The residue to watch at this site was an aspartate on one of the target's helices. In the starting model it was held from two sides of the binder's chemistry, sharing a hydrogen bond with a histidine and a salt bridge with a lysine. The target was a STAS domain from Marinomonas, annotated as a sulfate transporter/antisigma-factor antagonist, and the binder was a nanobody. None of this was measured: the structures were predicted, and each effect on binding was a computational call drawn from how a structure prediction model scored the interface. Whether any of these designs really binds is unknown.

Target sequence: MINCVKRDGVATIEIQGAFDFSCHKGFTEAIEKLKAEEVVRVDLSQTTYLDSSALGMLILLRDHVKVVNGSVVLFSPDETVNNALKMANFDRLFKIER

Starting binder sequence: QVQLQESGGGSVQPGGSLTLSCAASGYTDGIIMTGWFRQAPGKENEGVAAILTARGSTTYADSVKGRFTISRDNAKDTVYLRMNSLKPEDTAIYYCASHVFDYEVGRLLKYWGQGTQVTVSS

Structure prediction before any mutation:
């Protein structure tokens, strides 16, 4: 389940449950609602799993946000999700906050 | 897979206009977003404009707003960047990139073109 909340120049994309291919329409719709936010936060605190299609969606988001010179922060992944991100070298591509 | 070919670059005087094209071939039905990025000598790669395929939503860097227009011709699988009122600071190699869902394997892949040079000098 994808939810997007906007506040004070920050957009938060909340991902509940599995972050996989089934999320692509909801994730793309969230990207379309962005309006040059300085920071886009991806809230992974309720994310139980992510796969290679989720990694691709994060790259899509980063490229989109890069057009407006914004940044993407991955927020609050649990140990399992954080390890998957690190194995893909995403800690080199994104700021990951706890 | 998808191949991207940029064209339309060249040299113009300040105030001039150019239109860049990004022609996609291969599996183009899965394209979700196409963006233009540029790199000037000694500078980092920066975003210029992007268009999302589903609704045609566009986004522009502040430095090009009002001067550049991104558009897509669905029939030709081609994305255009019309550049008006060009300035010397627009001088760069311009690259297009497309994000493509491969629905058979459920993966999102990114493809780049090889780049086209835009030079704006008096």
């Amino acid at each position: 389940m994808i939810n997007c909340v906007k506040r004070d120049g920050v957009a938060t994309i909340e991902i509940q449950g599995a972050f996989d291919f089934s999320c692509h329409k909801g994730f793309t719709e969230a990207i379309e609602k962005l309006k040059a936010e300085e920071v886009v936060r991806v809230d992974l605190s309720q994310t139980t799993y992510l796969d290679s299609s989720a990694l691709g969606m994060l790259i899509l988001l980063r490229d989109h946000v890069k057009v407006v010179n914004g940044s993407v922060v991955l927020f609050s992944p649990d140990e399992t999700v954080n390890n998957a991100l690190k194995m893909a070298n995403f800690d080199r591509l994104f700021k990951i906050e706890r | 897979q998808v191949q991207l070919q940029e064209s339309g670059g060249g040299s113009v005087q300040p105030g001039g206009s150019l239109t860049l094209s990004c022609a996609a071939s291969g599996y183009t039905d899965g394209i979700i977003m196409t963006g233009w990025f540029r790199q000037a000598p000694g500078k980092e790669n920066e975003g210029v404009a992007a268009i999302l395929t589903a609704r045609g939503s566009t986004t522009y860097a502040d430095s090009v707003k009002g001067r550049f227009t991104i558009s897509r011709d669905n029939a030709k699988d081609t994305v255009y960047l019309r550049m008006n009122s060009l300035k010397p600071e627009d001088t760069a190699i311009y690259y297009c990139a497309s994000h493509v869902f491969d629905y058979e394997v459920g993966r999102l892949l990114k493809y780049w073109g090889q780049g086209t040079q835009v030079t704006v000098s008096s």

Residues are numbered sequentially along each chain, not by an antibody scheme. The aspartate was target D63, and its partners were binder H99 and K110, both in CDR3. Around it the target offered greasy helix surface (F21, I59, L60, V67), an acidic spot at E32 and a basic one at K66. Each candidate changed the best design so far, which I'll call the template.

## Candidate 1: H99->T

What was modeled in this case was H99->T, and it appeared to impair binding to the target, by a wide margin. In the template, H99 rested against target I59, L60 and D63 and hydrogen-bonded to D63. With T99 the model could not place the binder reliably, so there were no new contacts to read. Threonine is polar too, but it is smaller and has no ring, which may have left this spot underfilled. The template stood.

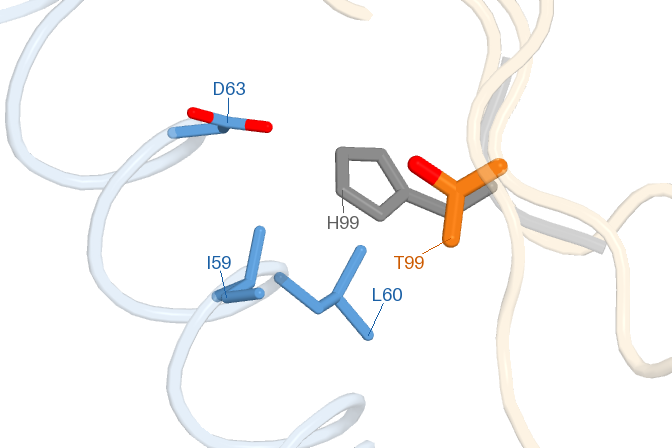
H99->T in close-up, with the old side chain in gray, the new one in orange and target residues I59, L60 and D63 in blue. The close-ups each come from a single predicted structure, whose polar contacts are dashed; a bond that most other predictions lack is treated as absent in the text.

## Candidate 2: I32->Y + K110->D

After I32->Y + K110->D, the binder was predicted to bind much more loosely. I32, in CDR1, had made only slight contact with target T28 and L60. K110 had formed the salt bridge with D63, though it also sat near the like-charged R62. No dependable placement came back for the pair. An aspartate at 110 would put negative charge near D63, a likely source of trouble, but the two changes were never separated here. The template was kept.

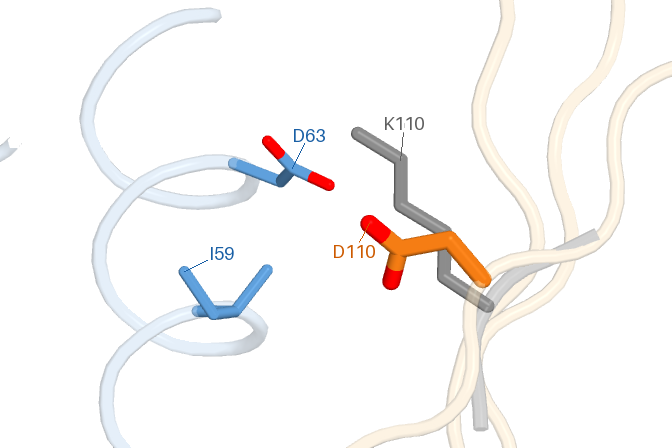
K110->D laid onto the earlier design's pose, with target residues I59 and D63.

## Candidate 3: K110->F

K110->F was predicted to make binding weaker, though the drop was less severe than the previous two. This time position 110 changed alone. The salt bridge to D63 disappeared, and F110 only grazed that aspartate. Elsewhere, binder R55 no longer lay against target E32. The simplest inference is that an uncharged ring could not replace lysine's positive charge beside D63. The template did not change.

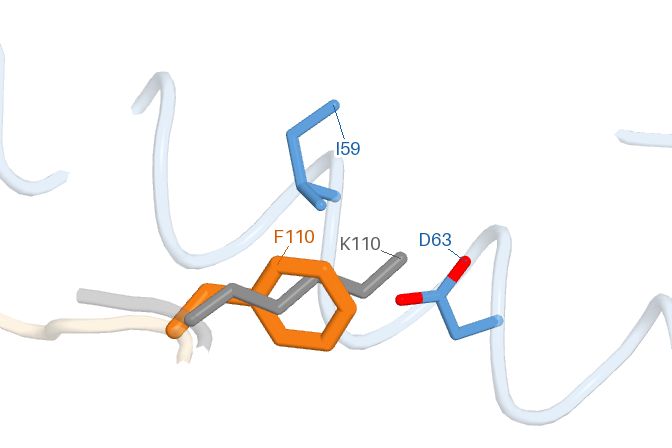
K110->F in close-up, with target residues I59 and D63.

## Candidate 4: A50->G

For the binder carrying A50->G, the predicted association with the target was strongly disfavored relative to the template. A50, in CDR2, had touched target V67 only lightly, and G50 did the same. The losses were at its neighbors: T59 gave up its hydrogen bond to H64, and H99 no longer rested against D63. Glycine makes a backbone more flexible, so the loop may have held its other residues less well. The template carried on unchanged.

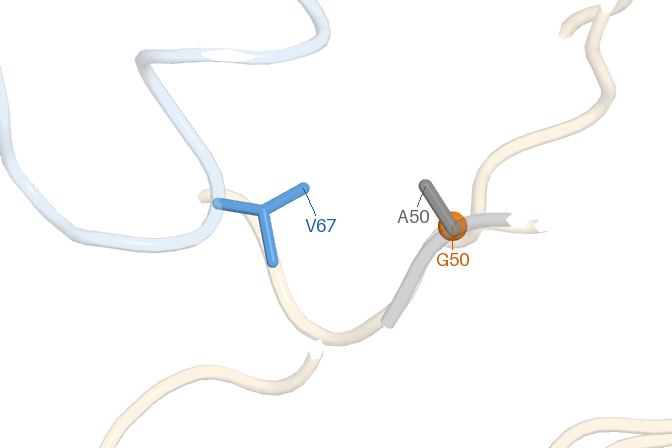
A50->G in close-up, with target residue V67.

## Candidate 5: I32->V + M33->Q

What was modeled in this case was I32->V + M33->Q, both in CDR1, and it appeared to impair binding to the target badly. V32 kept a faint contact with L60 but lost T28. M33 had covered L60, D63 and H64, while Q33 reached only L60. Contacts also went missing from F37 to K66, from T59 to H64 and from H99 to D63. Swapping greasy methionine for polar glutamine probably suited this surface poorly, though the pair cannot be split. The template remained in place.

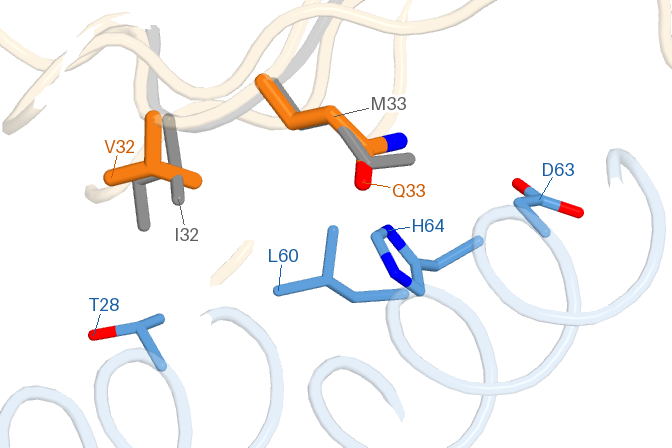
I32->V + M33->Q in close-up, with target residues T28, L60, D63 and H64.

## Candidate 6: I32->T + H99->V

After I32->T + H99->V, the binder was expected to bind far more loosely. I32 had been a minor contact, while H99 had carried the hydrogen bond to D63 and the packing around it. The model gave no trustworthy arrangement for the double change. Valine's side chain cannot hydrogen-bond to D63, which may have contributed, but I32->T came along with it and its share is unknown. We went back to the template.

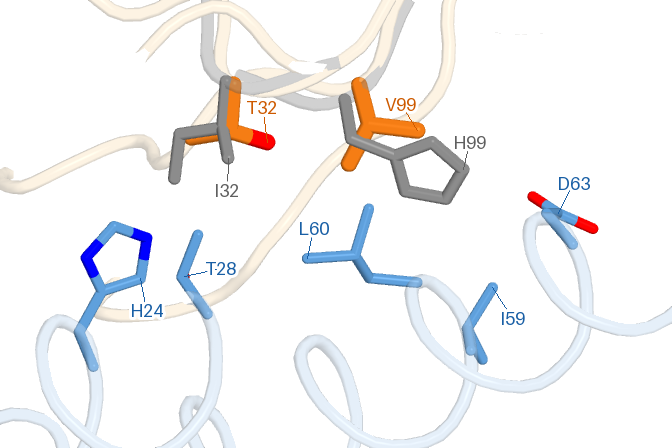
I32->T + H99->V in close-up, with target residues H24, T28, I59, L60 and D63.

## Candidate 7: T59->N

T59->N was predicted to make binding weaker, by a moderate step. T59, in CDR2, had hydrogen-bonded to target H64 and rested against V67. N59 kept the hydrogen bond and moved its packing to the neighboring V68. On paper that looks like a fair trade, and the contacts don't really explain the drop. The template still had its threonine.

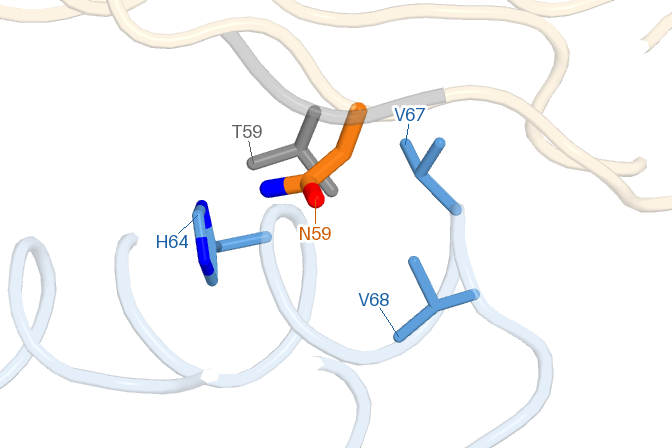
T59->N in close-up, with target residues H64, V67 and V68.

## Candidate 8: R107->E

For the binder carrying R107->E, the predicted association with the target was favored over the template. R107, in CDR3, had only brushed target S52 and S53. E107 formed a hydrogen bond to S52. A shorter, acidic side chain probably suited these small hydroxyl-bearing residues better than the long arginine did. This change was carried forward, so the template now had E107.

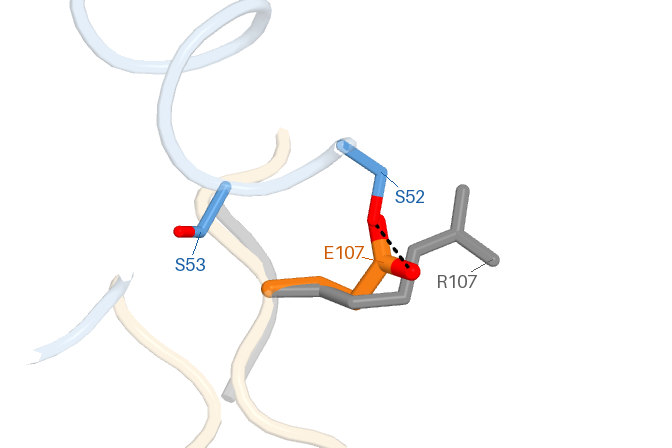
R107->E in close-up, with target residues S52 and S53.

## Candidate 9: A50->M + L108->D

What was modeled in this case was A50->M + L108->D, and it appeared to impair binding to the target severely. M50 did gain packing, against H64 and V67, and the backbone of G106 picked up a hydrogen bond to S53. But L108, which had covered target G56 and M57, became an aspartate that met only G56, and M33 let go of D63. A charged group facing greasy M57 is a plausible cost, though M50 may have added its own. The E107 template stayed.

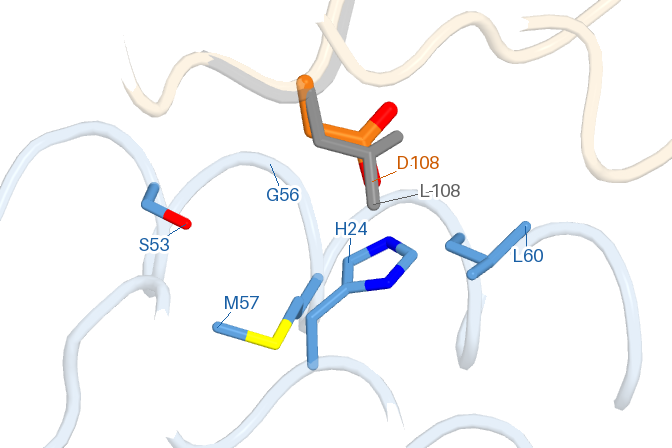
L108->D, from the A50->M + L108->D candidate, with target residues H24, S53, G56, M57 and L60.

## Candidate 10: L52->F

After L52->F, the binder was predicted to bind about as before. L52, in CDR2, had lain against E32 alone. F52 spread over T28, I31, E32 and H64, and I32 gained a contact with T28. Against that, M33 lost its contact with D63. The larger ring covered more of the helix, and perhaps the loss at M33 offset the gain. With no clear advantage, the change was not kept.

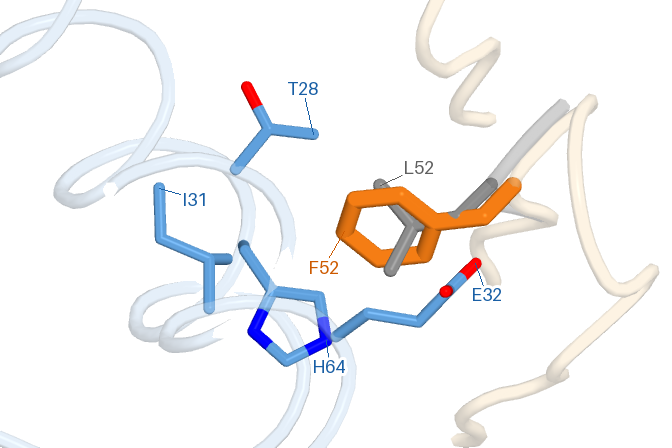
L52->F in close-up, with target residues T28, I31, E32 and H64.

## Candidate 11: L52->F + L108->V

L52->F + L108->V was predicted to make binding stronger. F52 rested against I31, E32 and H64. V108 kept L108's contacts with G56 and M57 and added F21. The backbones of R55 and S57 each formed a hydrogen bond to E32, and I32 again met T28, while M33 again lost D63. Valine stays greasy in a smaller shape, which may have fitted this patch well. L108->V was never tried alone, so the gain belongs to the pair. Both changes entered the template, alongside E107.

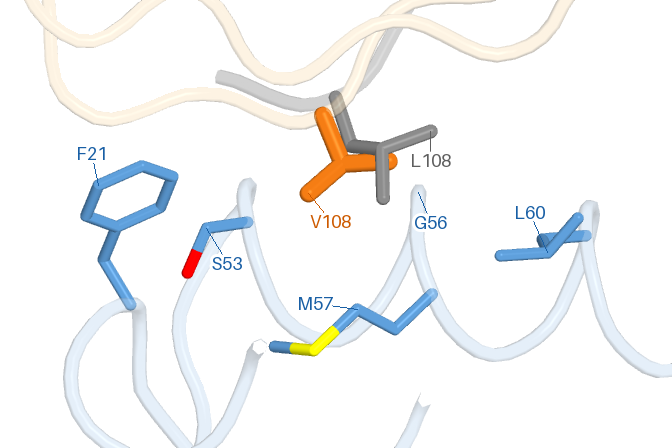
L108->V, from the L52->F + L108->V candidate, with target residues F21, S53, G56, M57 and L60.

## Candidate 12: H99->I

For the binder carrying H99->I, the predicted association with the target was heavily disfavored relative to the template. H99 was still resting against I59, L60 and D63 and hydrogen-bonding to D63. With I99, no pose could be relied on. Isoleucine has bulk and suits greasy neighbors, but its side chain cannot form that hydrogen bond, which is the likely problem. The template kept its histidine.

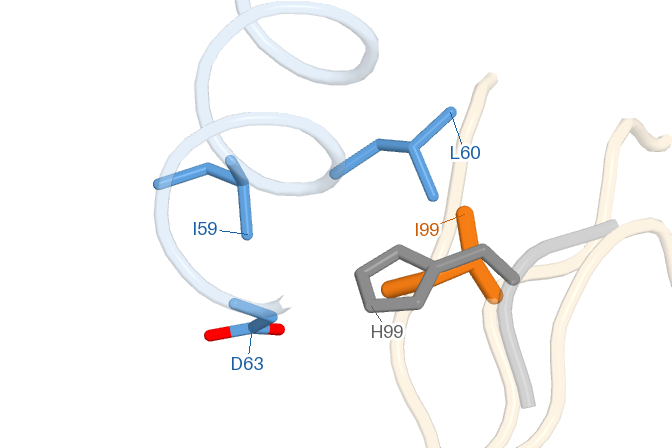
H99->I in close-up, with target residues I59, L60 and D63.

## Candidate 13: R55->P + D102->S

What was modeled in this case was R55->P + D102->S, and it appeared to impair binding to the target by a large margin. R55, in CDR2, had lain against E32 and hydrogen-bonded to it through its backbone. D102, in CDR3, had only skimmed F21. The prediction did not settle on a usable interface. Proline stiffens the backbone and removes arginine's positive charge near acidic E32, a reasonable suspect, but the two changes were not tested apart. The template held.

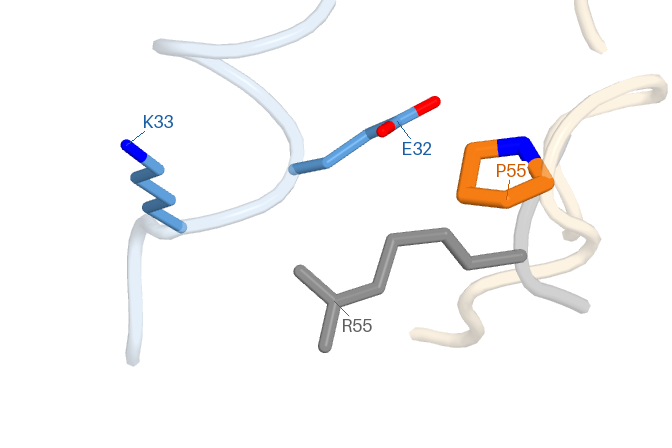
R55->P, from the R55->P + D102->S candidate, with target residues E32 and K33.

## Candidate 14: F52->D

After F52->D, the binder was predicted to bind much more loosely. F52 had covered I31, E32 and H64. Once it was an aspartate, the model offered no placement worth interpreting. A negative charge close to E32 would be expected to repel it, and the greasy ring was gone too. F52 stayed in the template.

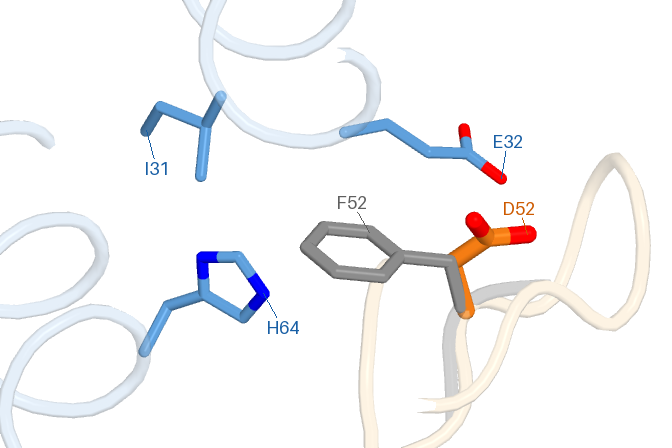
F52->D laid onto the earlier design's pose, with target residues I31, E32 and H64.

## Candidate 15: F101->L

F101->L was predicted to make binding stronger. F101, in CDR3, had rested against target F21 and H24, and L101 rested against the same two. The contact list therefore doesn't explain the gain. Leucine is greasy like phenylalanine but smaller, so a better fit is possible, no more than that. L101 joined F52, E107 and V108 in the template.

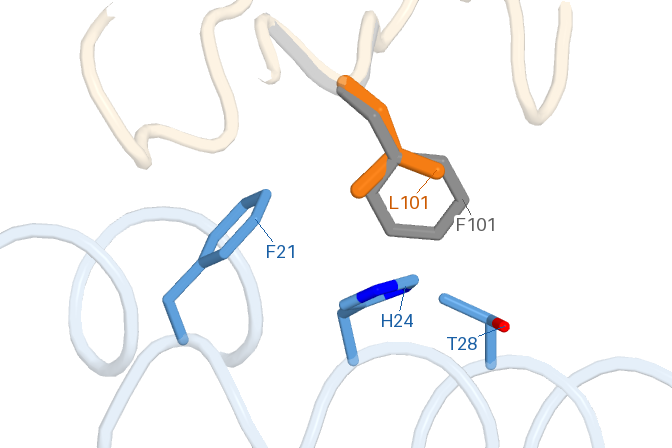
F101->L in close-up, with target residues F21, H24 and T28.

## Candidate 16: T59->D

For the binder carrying T59->D, the predicted association with the target was on par with the template. D59 kept the hydrogen bond to H64 and shifted its packing from V67 to V68, just as asparagine had. F37 and A50 both picked up V67, while binder D62 came near the like-charged target E37. Those gains and that repulsion may have roughly cancelled. The template went on with T59.

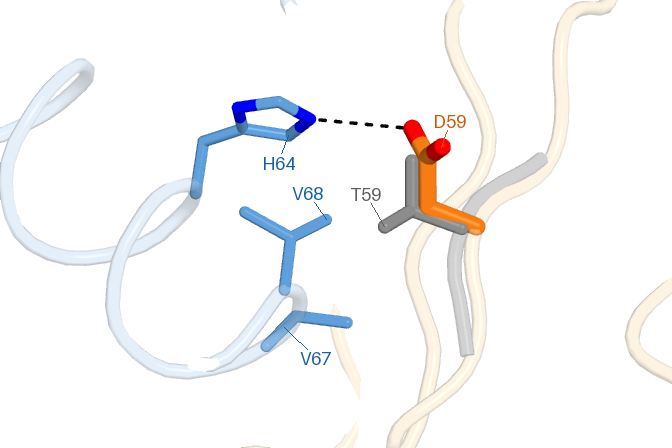
T59->D in close-up, with target residues H64, V67 and V68.

## Candidate 17: F52->P

What was modeled in this case was F52->P, and it appeared to impair binding to the target, again by a wide margin. The template's F52 lay across I31, E32 and H64. With P52, the model lost any firm view of how the binder sat. Proline is smaller and has no aromatic ring, so it probably could not cover that surface. The template was left as it stood.

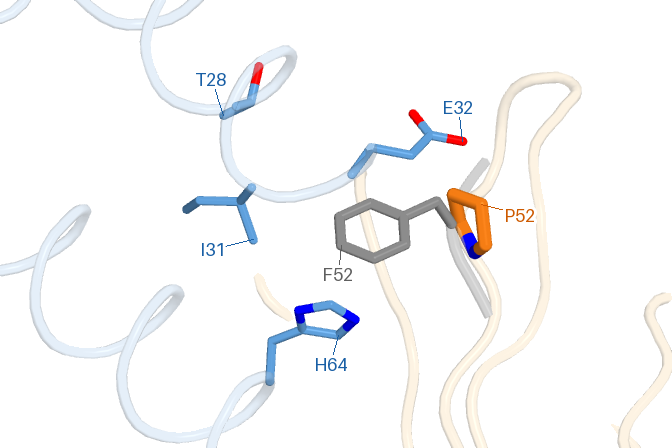
F52->P laid onto the earlier design's pose, with target residues T28, I31, E32 and H64.

## Where the design ended up

The best design overall was the template after F101->L. It carried four changes from the start, L52->F, F101->L, R107->E and L108->V, and was predicted to bind far better than the starting nanobody.

Final binder sequence: QVQLQESGGGSVQPGGSLTLSCAASGYTDGIIMTGWFRQAPGKENEGVAAIFTARGSTTYADSVKGRFTISRDNAKDTVYLRMNSLKPEDTAIYYCASHVLDYEVGEVLKYWGQGTQVTVSS

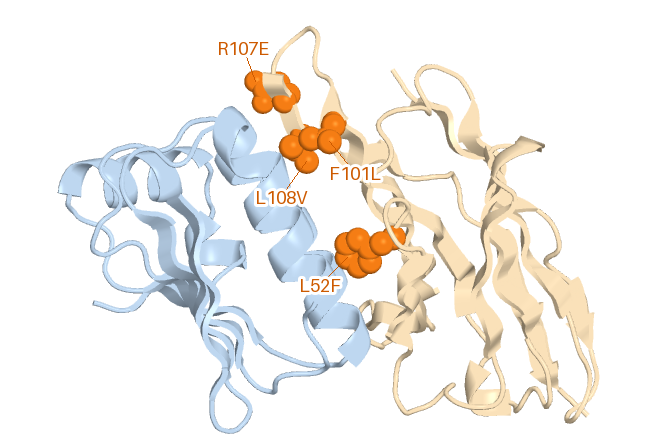
The whole final complex, with the target in pale blue, the binder in pale orange and the side chains that differ from the start as orange spheres.

## What this target wants from a binder

The predictions favored keeping D63 engaged from two positions. Position 99 wanted histidine: threonine and isoleucine each failed badly alone, and valine failed alongside another change. Position 110 wanted lysine's positive charge. Phenylalanine was worse there, and aspartate was far worse in a pair.

Around E32, the predictions favored a large greasy side chain at position 52. Leucine and phenylalanine scored alike when swapped alone, while aspartate and proline were costly. R55 seemed worth keeping, though proline there was tested only in a pair.

In CDR3, position 101 favored leucine over phenylalanine against F21 and H24. Position 108 appeared to want a greasy residue over G56 and M57, with valine doing well beside F52 and aspartate doing badly beside M50. Position 107 favored glutamate, which could hydrogen-bond near S52 and S53.

Other positions called for restraint. A50 was best left alone, since glycine was very costly and methionine failed in a pair. T59 tolerated aspartate but not asparagine, for reasons the contacts don't show. M33 looked better greasy than polar, with the doubt that glutamine came together with a change at I32, a position never tested by itself.